The binder covers a mostly helical surface of a PIN domain-containing protein from Cyanophyceae. Aromatic and aliphatic side chains lie there among charged ones, and neighbouring loops complete the site.

Target sequence: MTVVLDTCALIWWSLDPDLLSAPAKVVCYEMELKKNGLIASISLWEIALKVQRGKLDLGVDLDLYIDTLLRSNVVRVVPIDVGLWVESVRLDWEHRDPADRVVVALAKQHEAQLLTKDAVIQDFYLKTVW

The binder is an 84-residue miniprotein with three helices.

Starting sequence: MDEKLDELQKEIKDIKEALLKLAKEGKGSEEEIKKLEKELKKVQKEAVKYIKENYPGILKERPDDGRFDDILMEAAYEEAKENQ

Folding the sequences together gives this model.
């Protein structure tokens, strides 16, 4: 089964995995073995923005971080096409954050587990893990 | 061919598979899970050290064969924690 990470889960998995919950660690072990993780490309935009604003220190150059992530082959970065954008808007959900809506739409499209600590997302999408 | 690296990667994979099996069976041995997680961290640290000693510059000039998949993210994590 495919697993989608939201932006915070991606950051913790890649940079500080001890902060993952026990269930989240198990999901990540399986993801690492099966190489079946997905992230929406907007999550990398959010990471780039946090680095630019000084809110996140990767310890390496951003381009190197992204290249390392992609070369590991554990996760695939999904570009957001028109269909995914439209589906994100059509979610019957009052939460307005575009990144959260895209991530949930991506997870729904793949019938995937969604790794997230965000209670607002957990209340809307049933296949969440944390 | 790097037999030591292959051994380290296999050991990491085997421990992750054991952890996953315990989680799927719903067994409640937290002590057993904790022991395996401790062993995983030990082997991962050994692998990161081995890579740093034998493949300097790995984060910039990685081999294109995927052998580092299970270790590369850990090496990037350790460098991020060293934050200079």
């Amino acid at each position: 089964m495919t697993v989608v990470l939201d932006t915070c889960a991606l950051i913790w998995w890649s940079l500080d995995p001890d902060l993952l919950s026990a269930p989240a660690k198990v999901v990540c072990y399986e993801m690492e073995l099966k190489k079946n993780g997905l992230i929406a490309s907007i999550s990398l935009w959010e990471i780039a923005l946090k680095v630019q604003r000084g809110k996140l220190d990767l310890g390496v150059d951003l381009d190197l971080y992204i290249d390392t992530l992609l070369r590991s082959n554990v996760v695939r970065v999904v570009p957001i096409d028109v269909g995914l954008w439209v589906e994100s808007v059509r979610l019957d959900w009052e939460h307005r954050d575009p990144a959260d809506r895209v991530v949930v739409a991506l997870a729904k499209q793949h019938e995937a587990q969604l790794l997230t600590k965000d209670a607002v997302i957990q209340d809307f999408y049933l296949k969440t893990v944390w | 061919m790097d037999e030591k690296l292959d051994e380290l990667q296999k050991e990491i994979k085997d421990i992750k598979e054991a952890l996953l099996k315990l989680a799927k069976e719903g067994k409640g041995s937290e002590e057993e899970i904790k022991k395996l997680e401790k062993e995983l961290k030990k082997v991962q640290k050994e692998a990161v050290k081995y890579i740093k000693e034998n493949y300097p510059g790995i984060l910039k000039e990685r081999p294109d064969d995927g052998r580092f998949d299970d270790i590369l993210m850990e090496a990037a994590y350790e460098e991020a924690k060293e934050n200079q």

Each step makes one substitution in the baseline, the best design so far, and compares the two. All structures and binding outcomes here come from computation, and none has been measured.

## Step 1: Lys16

What does K16Y, an aromatic ring in place of a positive charge on the binder's first helix, do?

Prediction: The variant binds more weakly and is set aside. Lys16 forms a salt bridge with target Glu32 and rests against Leu33. Tyrosine touches both, plus target Tyr29, but cannot pair charges. The binder also shifts and loses contacts with target Tyr29 and Asp16 from other positions, so the missing bridge may be only part of the cost.

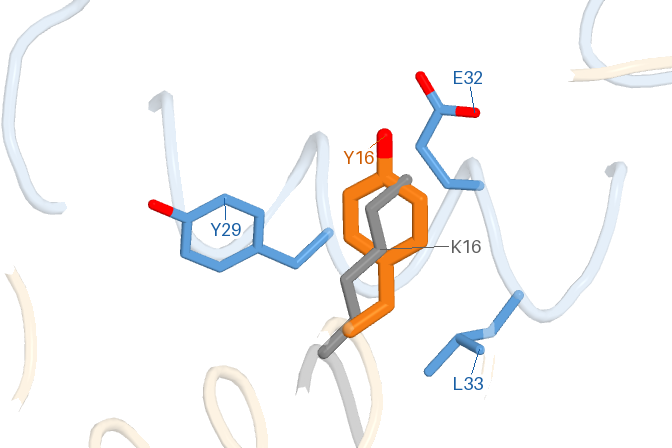
K16Y beside target Tyr29, Glu32 and Leu33, with the old side chain gray, the new one orange and target residues blue. Only one of the repeated predictions is pictured each time, with dashes for its possible hydrogen bonds; the text counts only contacts that most of the models share.

## Step 2: Leu59

Does L59M, a more flexible side chain in a binder loop, matter?

Prediction: Binding is about the same, and Leu59 stays. Leucine grazes target Leu64, whereas methionine lies against Thr68. Elsewhere, binder Lys81 loses its salt bridge to target Asp16.

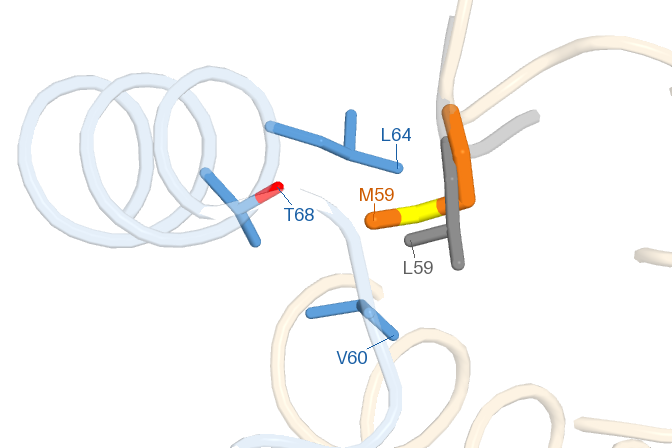
L59M near target Val60, Leu64 and Thr68.

## Step 3: Tyr77

What happens when Y77V removes a ring from the third helix?

Prediction: Affinity hardly changes, and Tyr77 stays. Tyrosine covers target Leu15, Asp16 and Pro17, while valine only brushes Leu15. Other contacts rearrange, perhaps compensating: binder Ala80, for example, now meets target Val60.

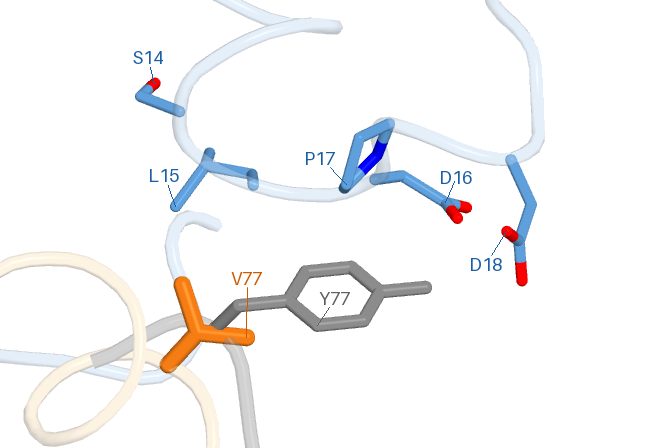
Y77V beside the target stretch from Ser14 to Asp18.

## Step 4: Gln84

How does a positive charge at the binder's last residue, Q84R, fare?

Prediction: This design binds more tightly and becomes the baseline. Glutamine has no lasting partner. Arginine hydrogen-bonds to the backbone of target Leu15, lies along the Asp57 to Gly59 loop, and forms a salt bridge with Asp16, which binder Lys81 gives up. A long cationic side chain plausibly suits this acidic patch.

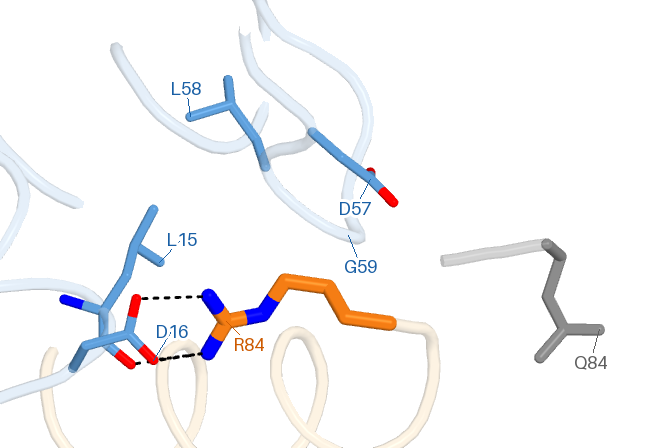
Q84R with target Leu15, Asp16 and Asp57 to Gly59, the old binder laid onto the new pose.

## Step 5: Ala76

What follows from A76L, which enlarges a nonpolar side chain on the third helix?

Prediction: Binding is far tighter, and Leu76 is carried forward. Alanine reaches only target Thr68, while leucine also engages Val60 and Tyr65, probably burying more nonpolar surface. In addition, binder Ile58 gains a backbone hydrogen bond to target Arg71, and binder Glu79 meets target Val60.

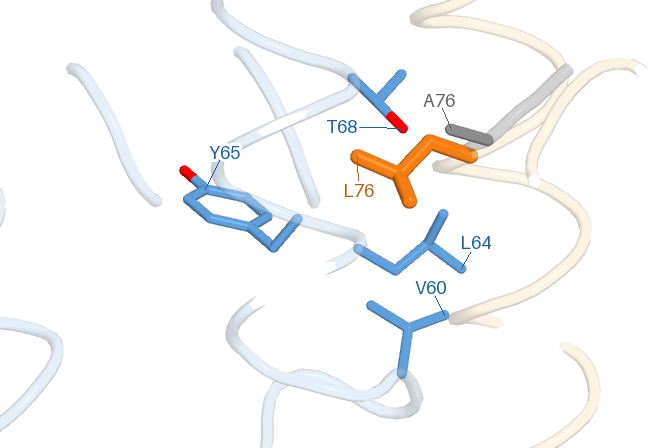
A76L among target Val60, Leu64, Tyr65 and Thr68.

## Step 6: Arg84

With Leu76 in place, what does the reversal R84Q do?

Prediction: Binding is essentially unchanged, and the baseline keeps Arg84. Glutamine lacks the salt bridge to target Asp16, but now hydrogen-bonds to the backbone of Asp57 and touches Gly59. Arginine's advantage seems to depend on context, perhaps fading once Leu76 anchors the helix.

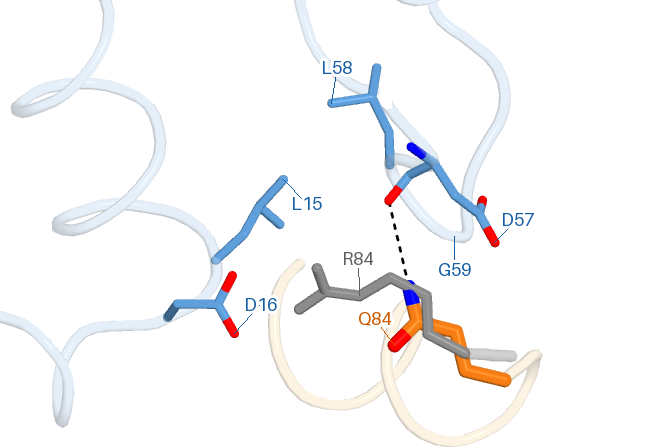
R84Q near target Leu15, Asp16 and Asp57 to Gly59.

## Step 7: Lys16

What if K16G removes this first-helix side chain altogether?

Prediction: The variant binds far more weakly and is dropped. Lysine bridges to target Glu32 and leans on Tyr29 and Leu33. With glycine, the binder cannot be placed reliably, so its contacts are unknown. Both replacements at this position remove the charge, and glycine may do further harm by sacrificing packing and loosening the helix.

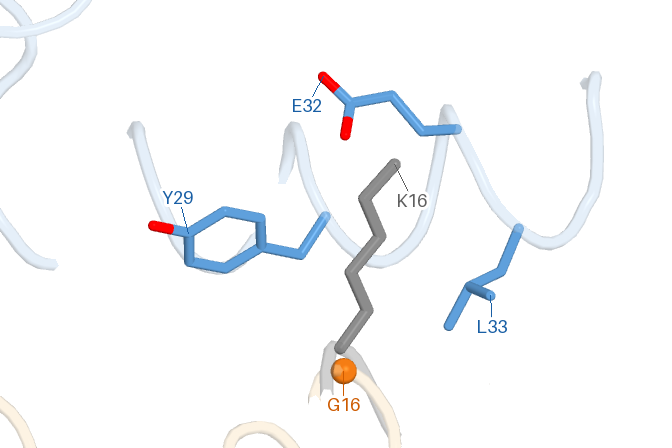
K16G laid onto the earlier design's pose, beside target Tyr29, Glu32 and Leu33.

## Step 8: Tyr77

How does the third helix respond to Y77A, which leaves just a methyl group?

Prediction: Affinity stays level, and Tyr77 remains. Alanine keeps the contact with target Leu15 and gives up Pro17. Together with the valine variant, this suggests that the ring contributes little despite touching the target.

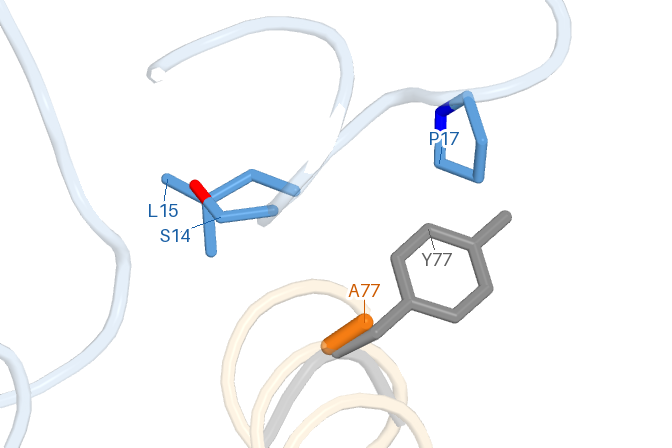
Y77A facing target Ser14, Leu15 and Pro17.

## Step 9: Arg84

What does a nonpolar final residue, R84L, change?

Prediction: The variant binds about as tightly as the baseline, which stands. Leucine still meets target Asp57 and Gly59, without arginine's polar bonds to Leu15 and Asp16. Those bonds again look dispensable with Leu76 present.

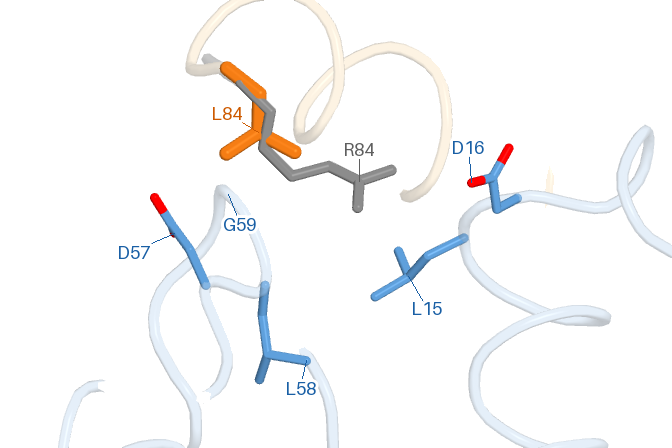
R84L beside target Leu15, Asp16 and Asp57 to Gly59.

## Step 10: Asp69

Does D69Y, an aromatic ring for an acid in a binder loop, alter binding?

Prediction: There is no clear difference, and Asp69 stays. Aspartate only skims target Lys35 and Ser72. Tyrosine settles against target Asn73, while binder Leu20 loses touch with target Val26.

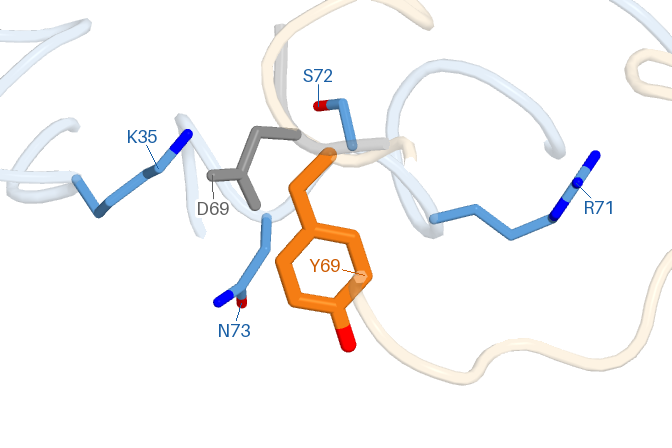
D69Y near target Lys35, Arg71, Ser72 and Asn73.

## Step 11: Glu79

What comes of E79V, a short nonpolar side chain on the third helix?

Prediction: Binding is much the same, so Glu79 is retained. Glutamate lies against target Val60, whereas valine scarcely reaches Gly59 and Val60. Its nonpolar character may count for little at that distance.

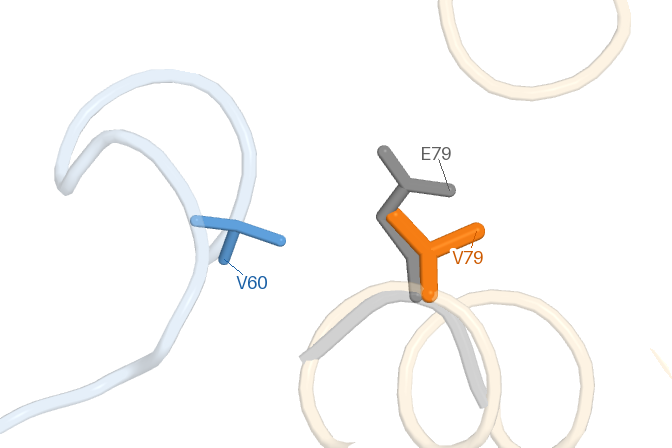
E79V next to target Val60.

## Step 12: Asp70

What is the effect of reversing a loop charge with D70R?

Prediction: The design binds more weakly, and Asp70 stays. Aspartate has no consistent target contact here. Arginine forms a salt bridge with target Glu32, rests on Trp13 and hydrogen-bonds to its backbone, while binder Arg62 gains a bridge to target Asp67. However, binder Met73 loses its contact with Trp13. The new polar bonds may not repay the displaced nonpolar packing.

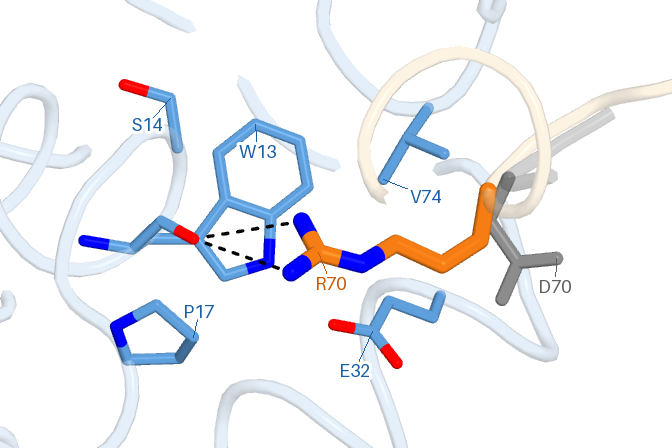
D70R among target Trp13, Ser14, Pro17, Glu32 and Val74.

## Step 13: Leu19

How does L19D, an acid on the first helix, compare?

Prediction: Binding weakens, and the substitution is discarded. Both side chains touch target Tyr29, so the partner is unchanged. The likely cost is stripping water from a charged group beside a ring that a hydrocarbon suits better.

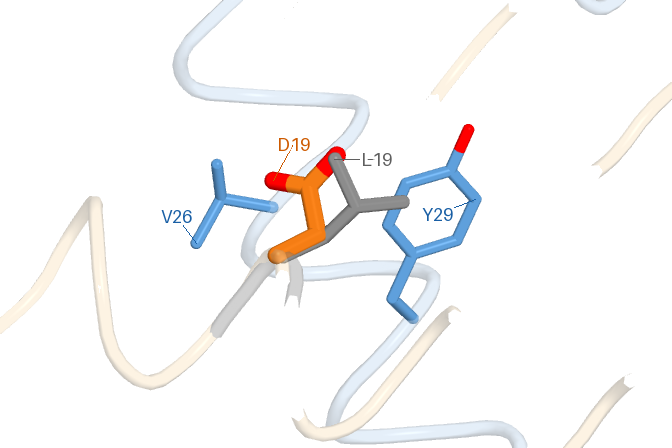
L19D beside target Val26 and Tyr29.

## Step 14: Leu19

What about L19I, which moves the side chain's branch point?

Prediction: The variant binds more tightly and is the new baseline. Isoleucine also sits against target Tyr29. Binder Glu37 joins it there, leaving a salt bridge with target Lys25, and binder Lys24 loses its bridge to target Glu30. A closer fit around Tyr29 is possible, though the contacts alone do not settle the cause.

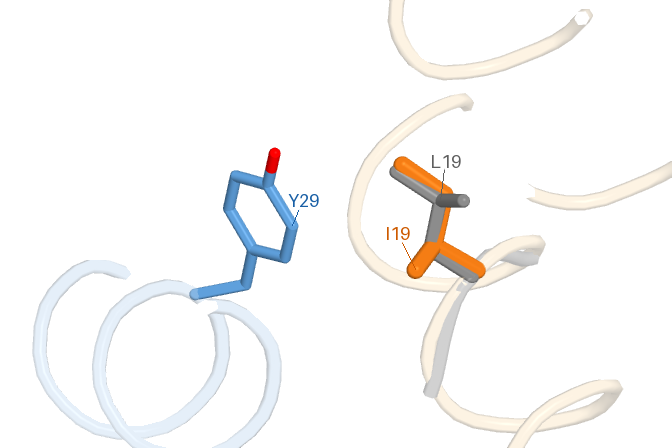
L19I against target Tyr29.

## Step 15: Met73

What does M73F, a rigid ring early in the third helix, bring?

Prediction: It binds more weakly, so Met73 stays. Methionine fits among target Trp13, Ser14, Thr68, Leu69 and Ser72. Phenylalanine keeps these except Thr68, and binder Arg62 gains a salt bridge to target Asp67. The pocket probably accommodates a flexible chain better than a flat ring.

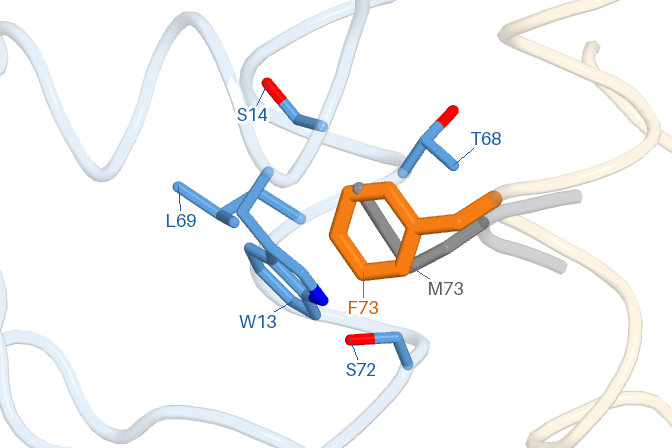
M73F among target Trp13, Ser14, Thr68, Leu69 and Ser72.

## Step 16: Ala23

Does added bulk late in the first helix, A23V, make a difference?

Prediction: Affinity is comparable, and Ala23 remains. Either residue touches target Val26, and valine's extra carbons find no new partner.

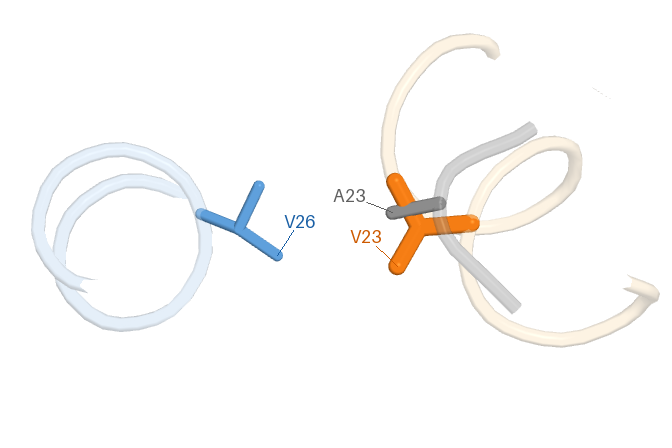
A23V facing target Val26.

## Step 17: Asp69

How does a small, neutral loop residue, D69T, fare?

Prediction: Binding holds steady, as does the baseline. Aspartate makes only glancing contact with target Lys35 and Arg71 to Asn73. Threonine adds a backbone hydrogen bond to Lys35, which may simply replace one with water.

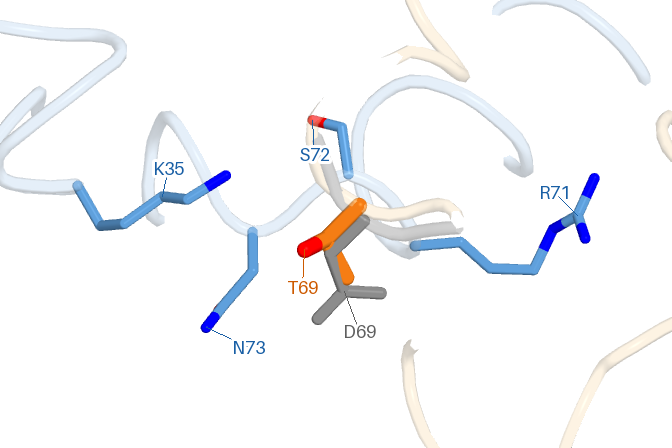
D69T near target Lys35, Arg71, Ser72 and Asn73.

## Step 18: Leu20

What happens when L20V shortens a side chain on the first helix?

Prediction: The two designs bind similarly, and Leu20 stays. Leucine touches target Val26, Glu30 and Leu33, while valine touches Tyr29 and Glu30. Binder Lys24 regains its bridge to Glu30 but also nears the positive charge of target Lys34, so these changes may cancel.

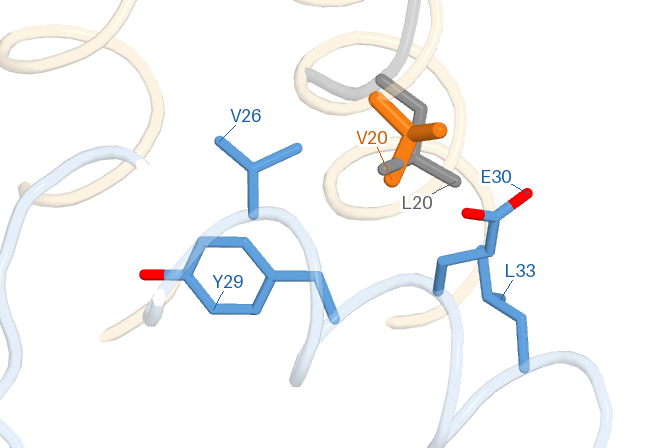
L20V beside target Val26, Tyr29, Glu30 and Leu33.

## What this target wants

The highest-ranked design of the series carries L19I+A76L+Q84R and is predicted to bind far more tightly than the start, with a confidently modelled interface.

Final sequence: MDEKLDELQKEIKDIKEAILKLAKEGKGSEEEIKKLEKELKKVQKEAVKYIKENYPGILKERPDDGRFDDILMEALYEEAKENR

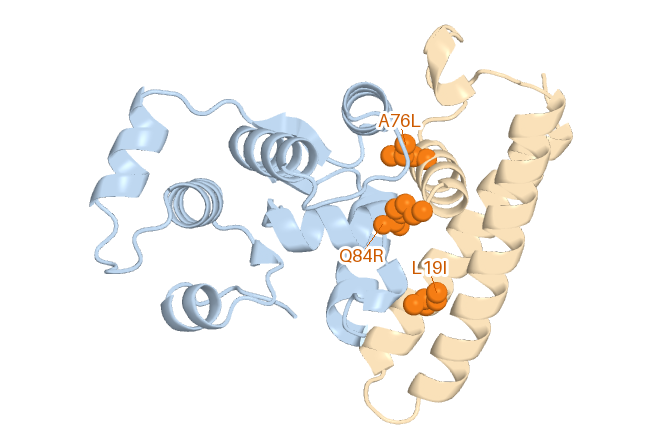
The whole final complex, with the target pale blue, the binder pale orange and the side chains that differ from the start as orange spheres.

The predictions favor two main areas of contact. On the binder's first helix, they favor Lys16 paired with target Glu32, and a nonpolar residue at position 19 against target Tyr29, with isoleucine the best of those tried. On the third helix, they favor flexible Met73 beside target Trp13 and Leu69, and Leu76 reaching target Val60, Tyr65 and Thr68.

Binder Arg84 is predicted to help before Leu76 is present, but glutamine or leucine serves about as well afterward. Binder positions 20, 23, 59, 69, 77 and 79 tolerate the substitutions tried. The predictions argue against tyrosine or glycine at 16, aspartate at 19, phenylalanine at 73, and an arginine at 70 that appears to compete with Met73 for target Trp13.